Researcher: The target is a TerB family tellurite resistance protein from Bacteroidales.

Target sequence: MSLSTKERLAILHTLIIIANADGRRGSLENRLLSEIASKALSFSLNDFLGGIVKEAILMKEEEVQTLISNLDFQKKLMIHKLLVEMAIVDEVINEMELNALHYMVKMYNLPPLV

Starting minibinder: NDEEDRILRRLWLKRAIRFYKNFYEELLEELEEVAGSDDEEAERIREKMEITEQRIREAEEKLEEV

This is the structural model for those sequences.
């Protein structure tokens, strides 16, 4: 899939939010986040050393919403799948993760996974 | 529905406030590690801390409106 740098950062932002829905992020979430960022979002080691995680964290929510809402169906479907994968990484979805996921589906106009 | 949307938006804003407060503390720890040894990195961290404070204020203001 072809994604701009800003689009990749916006997706990373949403994954960080899910990973930290209750204000904590564990080692499993950190490892999965790094895997997704390198393999699905094509960030290099140099990008990580340059601070892409902090840059993604600080993106304005309005910019993230605009970038993701404007993506095509297949890219939005990928994002929805990645968000679910992050939410279930420790085998338990808590209420805060479910609420954040539900809000993101509405806010970004993500297609259903079925 | 509009009531469900308001509830979700309030929950989203409360999460954002907690998230950015925790991130601010992480940045402060990093600043203390580099202060006095890497001035350029320290300045970059301070800039991020200012942005983080802005995100918190924005979320707090929006929460009062909802």

Modeller: Every structure and outcome here is computed rather than measured.

Researcher: The binder's Glu4, in its first helix, has no steady contact with the target. Is E4I a predicted gain, loss or wash?

Modeller: A large loss. The variant has no reliable modelled binding position. The contacts don't explain why, though trading a charge for a hydrophobic group may disturb the start of the helix.

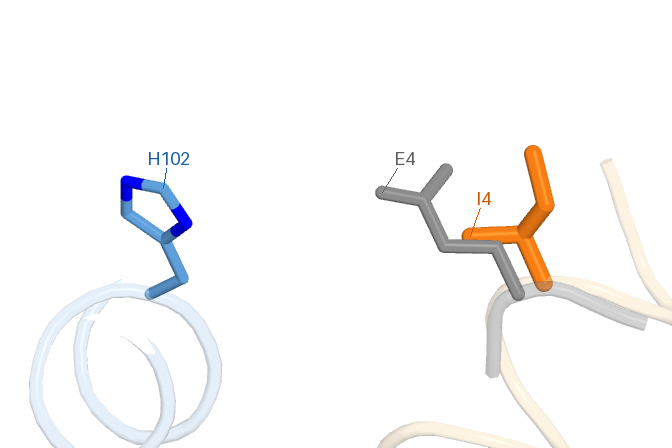
E4I near the target's His102, with the old side chain gray, the new one orange and target residues blue. Dashes in these pictures mark polar contacts in a single prediction; the text follows the consensus of the predictions, so the two can differ.

Researcher: Next door, the binder's Asp5 forms a salt bridge with the target's Lys106. Does predicted binding get better or worse with D5A?

Modeller: Much worse, with no convincing placement on the target. Alanine cannot pair with lysine, so this end of the helix may lose an anchor.

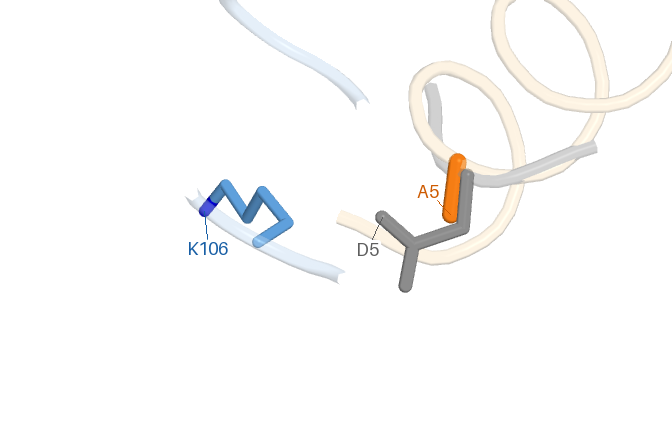
D5A beside the target's Lys106.

Researcher: The binder's Trp12, also in the first helix, lies against the target's Ile17, Glu61, Ala100, Tyr103, Met104 and Met107. Would W12I be an upgrade?

Modeller: No, a large predicted downgrade, leaving the binder's position uncertain. Isoleucine is hydrophobic too, but probably too small to cover the mostly nonpolar patch that tryptophan's broad rings span.

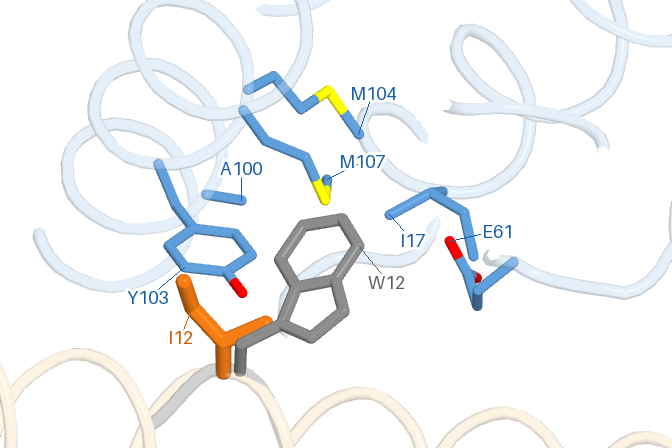
W12I laid onto the earlier design's pose, among the target's Ile17, Glu61, Ala100, Tyr103, Met104 and Met107.

Researcher: In the binder's second helix, Ile51 rests on the target's Leu58. Would you keep I51A or drop it?

Modeller: Drop it; predicted binding suffers badly, and no dependable arrangement emerges. Alanine's lone methyl group may be too short to reach the leucine.

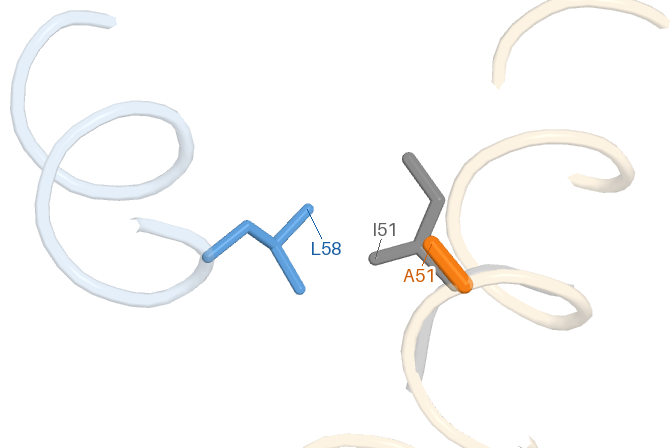
I51A beside the target's Leu58.

Researcher: Back to the binder's Asp5 and its salt bridge with the target's Lys106. Should D5Q be considered a downgrade?

Modeller: Yes, a large predicted one, again without a trustworthy complex. Glutamine can hydrogen bond but is neutral, like alanine, which suggests the negative charge matters. The starting sequence remains the working design.

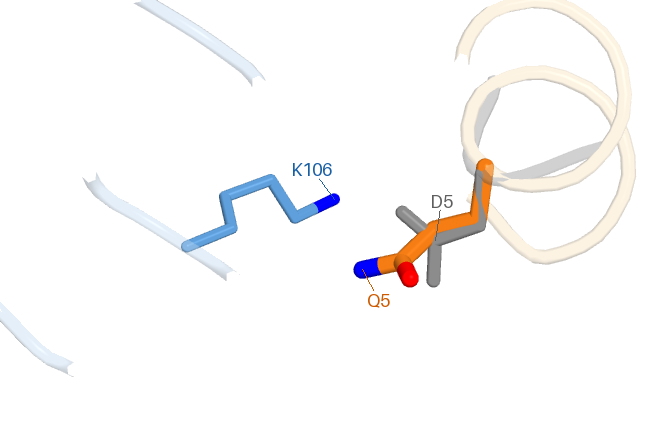
D5Q laid onto the earlier design's pose, beside the target's Lys106.

Researcher: The binder's Arg9, in the first helix, lies against the target's Tyr103 and hydrogen bonds to it. R9K: gain, loss or wash?

Modeller: A large predicted gain, so R9K enters the working design. Lysine keeps the positive charge and still leans on Tyr103, but the hydrogen bond is gone. That bond appears dispensable, although nothing in the contacts accounts for the improvement.

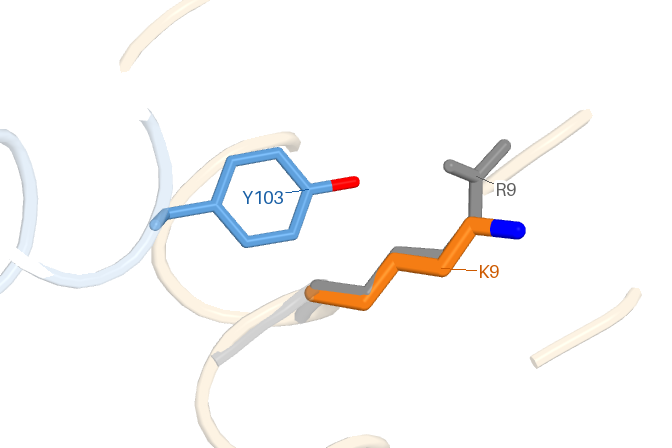
R9K beside the target's Tyr103.

Researcher: Returning to the binder's Ile51, against the target's Leu58, is binding expected to get better or worse with I51E?

Modeller: Much worse, so isoleucine stays. Glutamate still reaches Leu58, so lost contact isn't the explanation. In this particular design, a charge beside the nonpolar leucine may be costly.

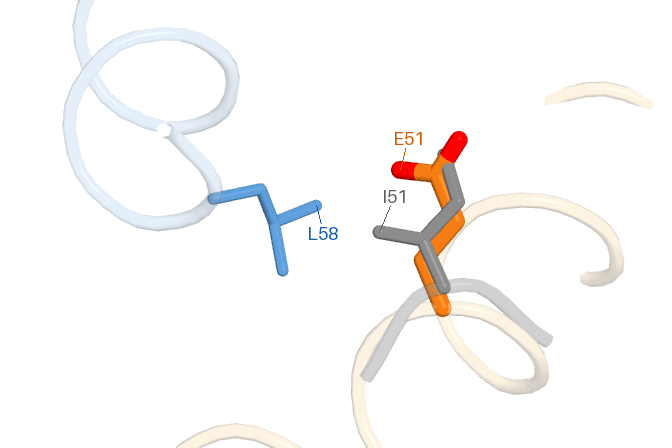
I51E beside the target's Leu58.

Researcher: The binder's Lys48, in the second helix, touches the target's Lys54 and Leu58. Suppose someone swapped in K48Y. Would that be an upgrade?

Modeller: Yes, a predicted upgrade, and it joins R9K in the working design. Tyrosine touches the same residues. Elsewhere in the binder, Arg55 now nestles against the target's Leu58, while Tyr20 loses its hydrogen bond to the target's Ile57 backbone. The new ring plausibly suits both the leucine and the hydrocarbon stem of Lys54, and it removes a positive charge from beside that lysine.

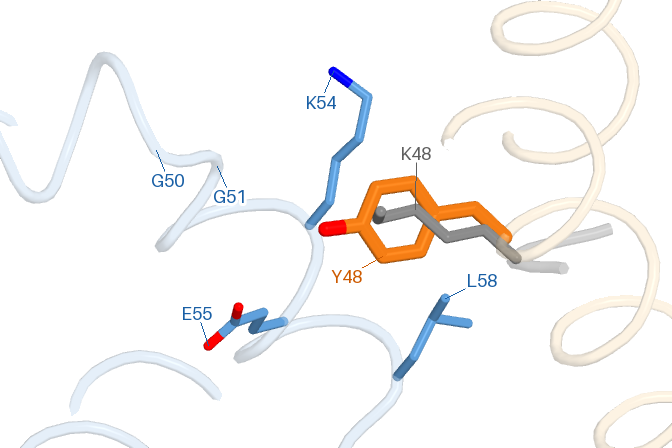
K48Y with the target's Gly50, Gly51, Lys54, Glu55 and Leu58.

Researcher: The binder's Ala16, in the first helix, makes no lasting target contact. Keep A16M or drop it?

Modeller: Either way; predicted binding hardly shifts, so alanine stays. Methionine reaches the target's Ile17 and Glu61. The binder's Arg15 stops packing against Ile17, instead hydrogen bonding to the target's backbone at Ile17 and Ile18 and forming a salt bridge with its Glu97. There seems to be room for methionine, but the rearrangement brings no net benefit.

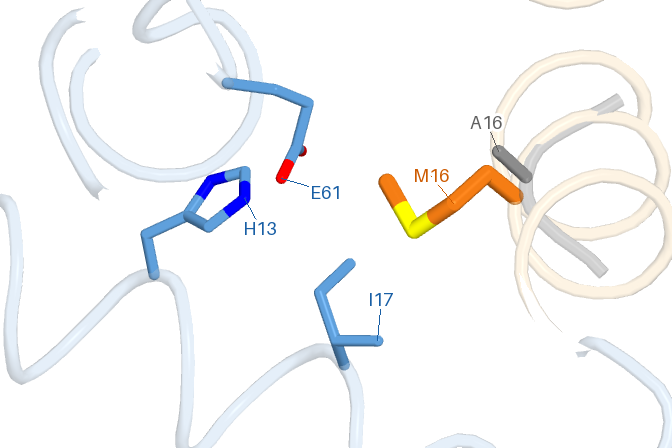
A16M with the target's His13, Ile17 and Glu61.

Researcher: The binder's Leu11, in the first helix, sits against the target's Asn99. Is L11K a downgrade from the working design?

Modeller: No, essentially a lateral move in the predictions, and it isn't adopted. Lysine only grazes the target's Glu95 and Asn99, while the binder's Leu8 picks up the target's Tyr103. With polar neighbours, this position may tolerate a charge without profiting from it.

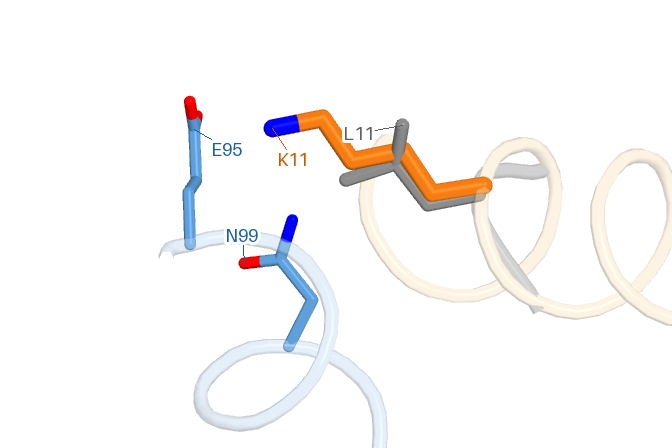
L11K near the target's Glu95 and Asn99.

Researcher: In the working design, the binder's Lys9 only brushes the target's Tyr103. Quick check on the reversal, K9R: gain, loss or wash?

Modeller: A predicted wash, and lysine stays. Arginine makes the same faint contact. The earlier advantage of lysine doesn't show with Tyr48 present, so it may depend on the rest of the sequence.

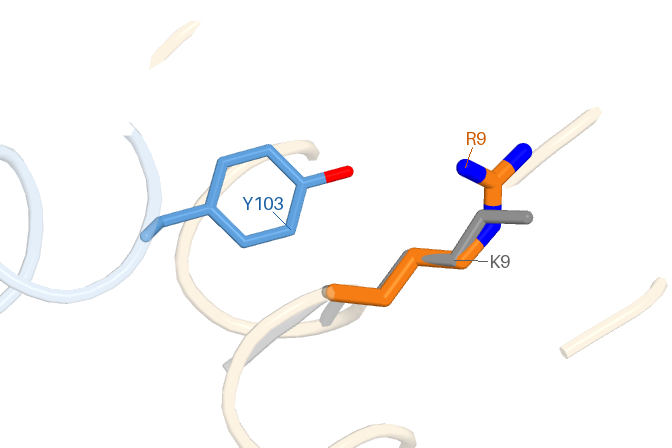
K9R near the target's Tyr103.

Researcher: The binder's Ile51 still contacts the target's Leu58. With Tyr48 now nearby, does I51E make predicted binding better or worse?

Modeller: Most likely neither, so isoleucine is retained. Glutamate again touches Leu58. The target's Glu61 gains packing and a hydrogen bond from the binder's Trp12, plus a salt bridge from its Arg15. This mutation was very damaging before K48Y, so perhaps the tyrosine now covers Leu58 well enough to make position 51 less critical.

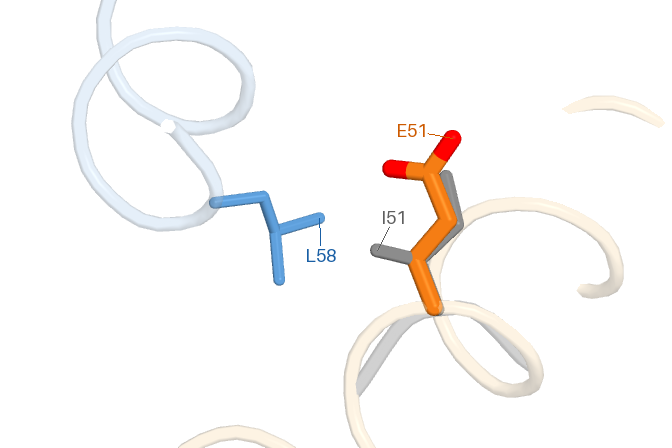
I51E next to the target's Leu58.

Researcher: The binder's Arg15, in the first helix, lies along the target's Ile17. Would R15M be an upgrade?

Modeller: No, more of a wash as modelled, and it isn't carried forward. Methionine keeps that contact. The binder's Leu8 and Phe19 gain the target's Tyr103 and Ile17 respectively, while its Leu11 leaves the target's Asn99. A long hydrocarbon stem may be all this position needs.

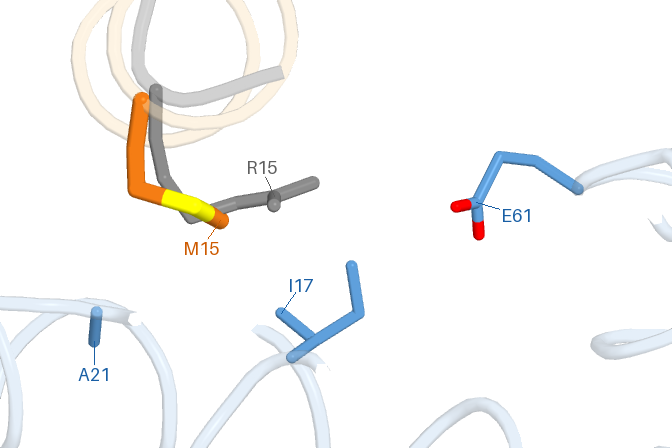
R15M with the target's Ile17, Ala21 and Glu61.

Researcher: Asn1, at the binder's loose tip, has no stable contact with the target. Would you keep N1S?

Modeller: Either way; expected binding is about the same, and asparagine stays. Serine doesn't engage the target either, so the position is probably too remote to matter.

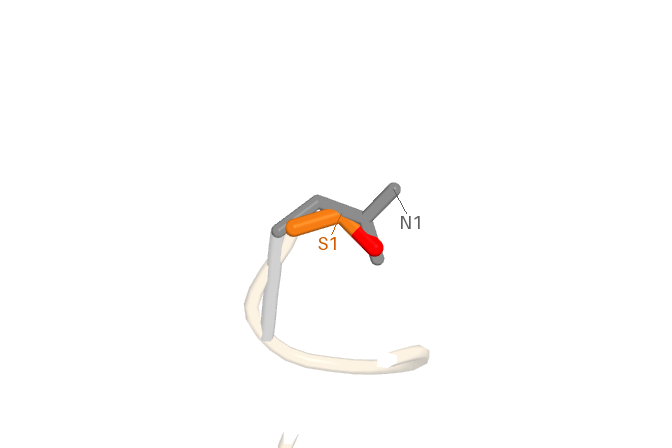
N1S, with no target residue close enough to be drawn.

Researcher: Take the binder's Lys9 again, with its light touch on the target's Tyr103. Should K9L count as a downgrade?

Modeller: No, a predicted lateral move, leaving the working design unchanged. Leucine settles against Tyr103, while the binder's Arg55 stops packing on the target's Leu58. With arginine, lysine and leucine performing alike, charge seems optional at position 9 in this design.

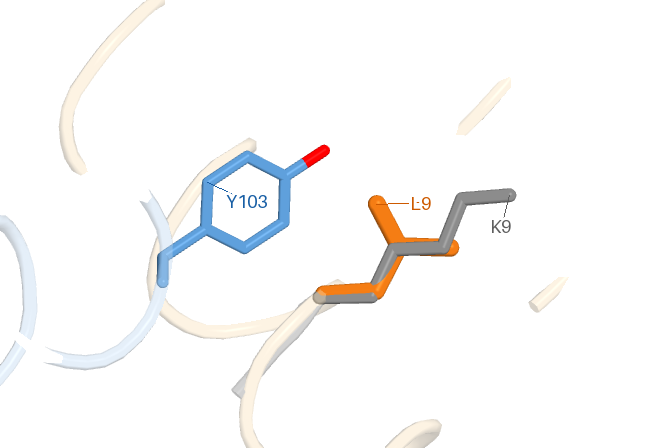
K9L beside the target's Tyr103.

Researcher: And L11W, replacing the binder's leucine against the target's Asn99: gain, loss or wash?

Modeller: A predicted wash, so leucine stays. Tryptophan spreads over the target's Met96, Asn99 and Ala100, and the binder's Leu8 gains the target's Tyr103. As lysine fared much the same, this looks like a permissive spot where covering more surface adds little.

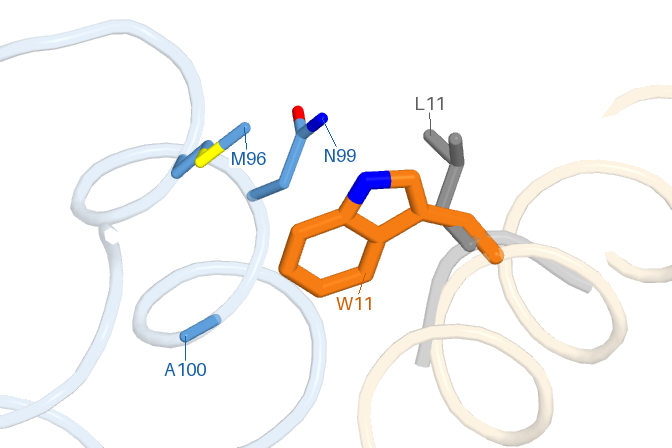
L11W with the target's Met96, Asn99 and Ala100.

Researcher: The binder's Arg55, in the second helix, hydrogen bonds to the target's Leu58 backbone and lies against Leu58 and Lys60. Is binding expected to be better or worse with R55W?

Modeller: Much worse, so arginine stays. Tryptophan loses those contacts and rests on the target's Glu61 instead. The binder's Arg15 and Phe19 gain the target's Met96 and Ile17 respectively, and its Tyr20 recovers the hydrogen bond to the target's Ile57 backbone, but these evidently don't compensate. Arginine's flexible reach probably lets it donate a hydrogen bond to a backbone oxygen that the rigid ring cannot serve.

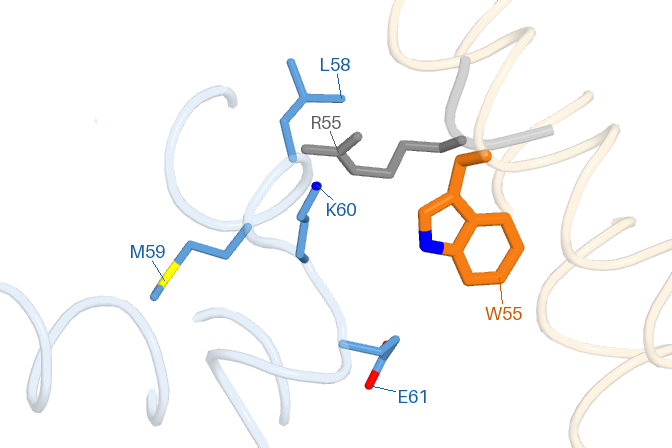
R55W with the target's Leu58, Met59, Lys60 and Glu61.

Researcher: The binder's Arg18, in the first helix, skims the target's Ala21 and Met96. Would R18E be an upgrade?

Modeller: No, a predicted wash, and it isn't adopted. Glutamate has no steady target contact. Since even reversing the charge changes little, the arginine probably contributes little at the interface.

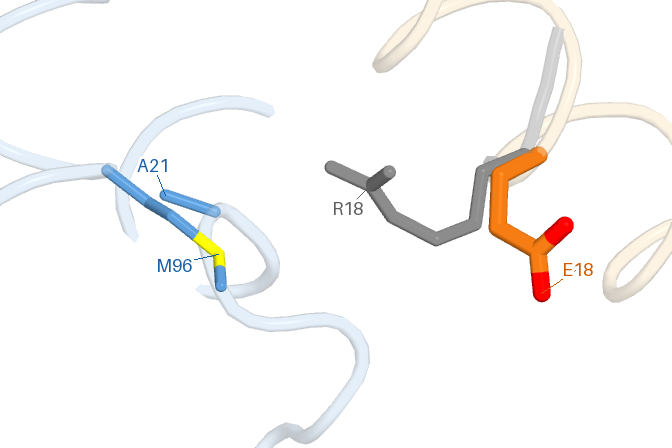
R18E near the target's Ala21 and Met96.

Researcher: Which design comes out best overall?

Modeller: The one carrying R9K and K48Y. It is predicted to bind far better than the start, with a confidently modelled interface.

Its sequence: NDEEDRILKRLWLKRAIRFYKNFYEELLEELEEVAGSDDEEAERIREYMEITEQRIREAEEKLEEV

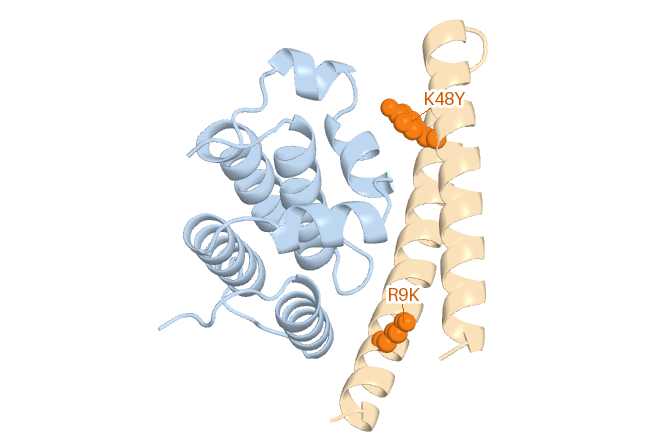
The whole final complex, with the target pale blue, the binder pale orange and side chains that differ from the start as orange spheres.

Researcher: So what does this target want from a binder?

Modeller: In the binder's first helix, the predictions favor a negative charge at position 5, facing the target's Lys106, and a large aromatic at 12, covering its Ile17, Ala100, Tyr103 and Met104. In the second helix, they favor tyrosine over lysine at 48, against the target's Lys54 and Leu58, and arginine at 55, reaching the Leu58 backbone. Isoleucine is the safest choice at 51, although glutamate is tolerated once Tyr48 is present.

Other modelled contacts go untested. The binder's Phe19 and Phe23 cover the target's Ile57 and its surroundings, Leu8 meets the target's His102, Leu27 meets its Lys54, and Asn22 hydrogen bonds to its Gly23 backbone. The binder's Glu30 and Lys62 form salt bridges with the target's Lys54 and Glu62 respectively.

With both mutations in place, binder positions 1, 9, 11, 15, 16 and 18 accept the changes tried, but extra contacts there bring no predicted gain. The predictions argue against tryptophan at 55 and, at least in the starting sequence, against neutralizing Asp5, shrinking Trp12 or Ile51, or putting isoleucine at 4.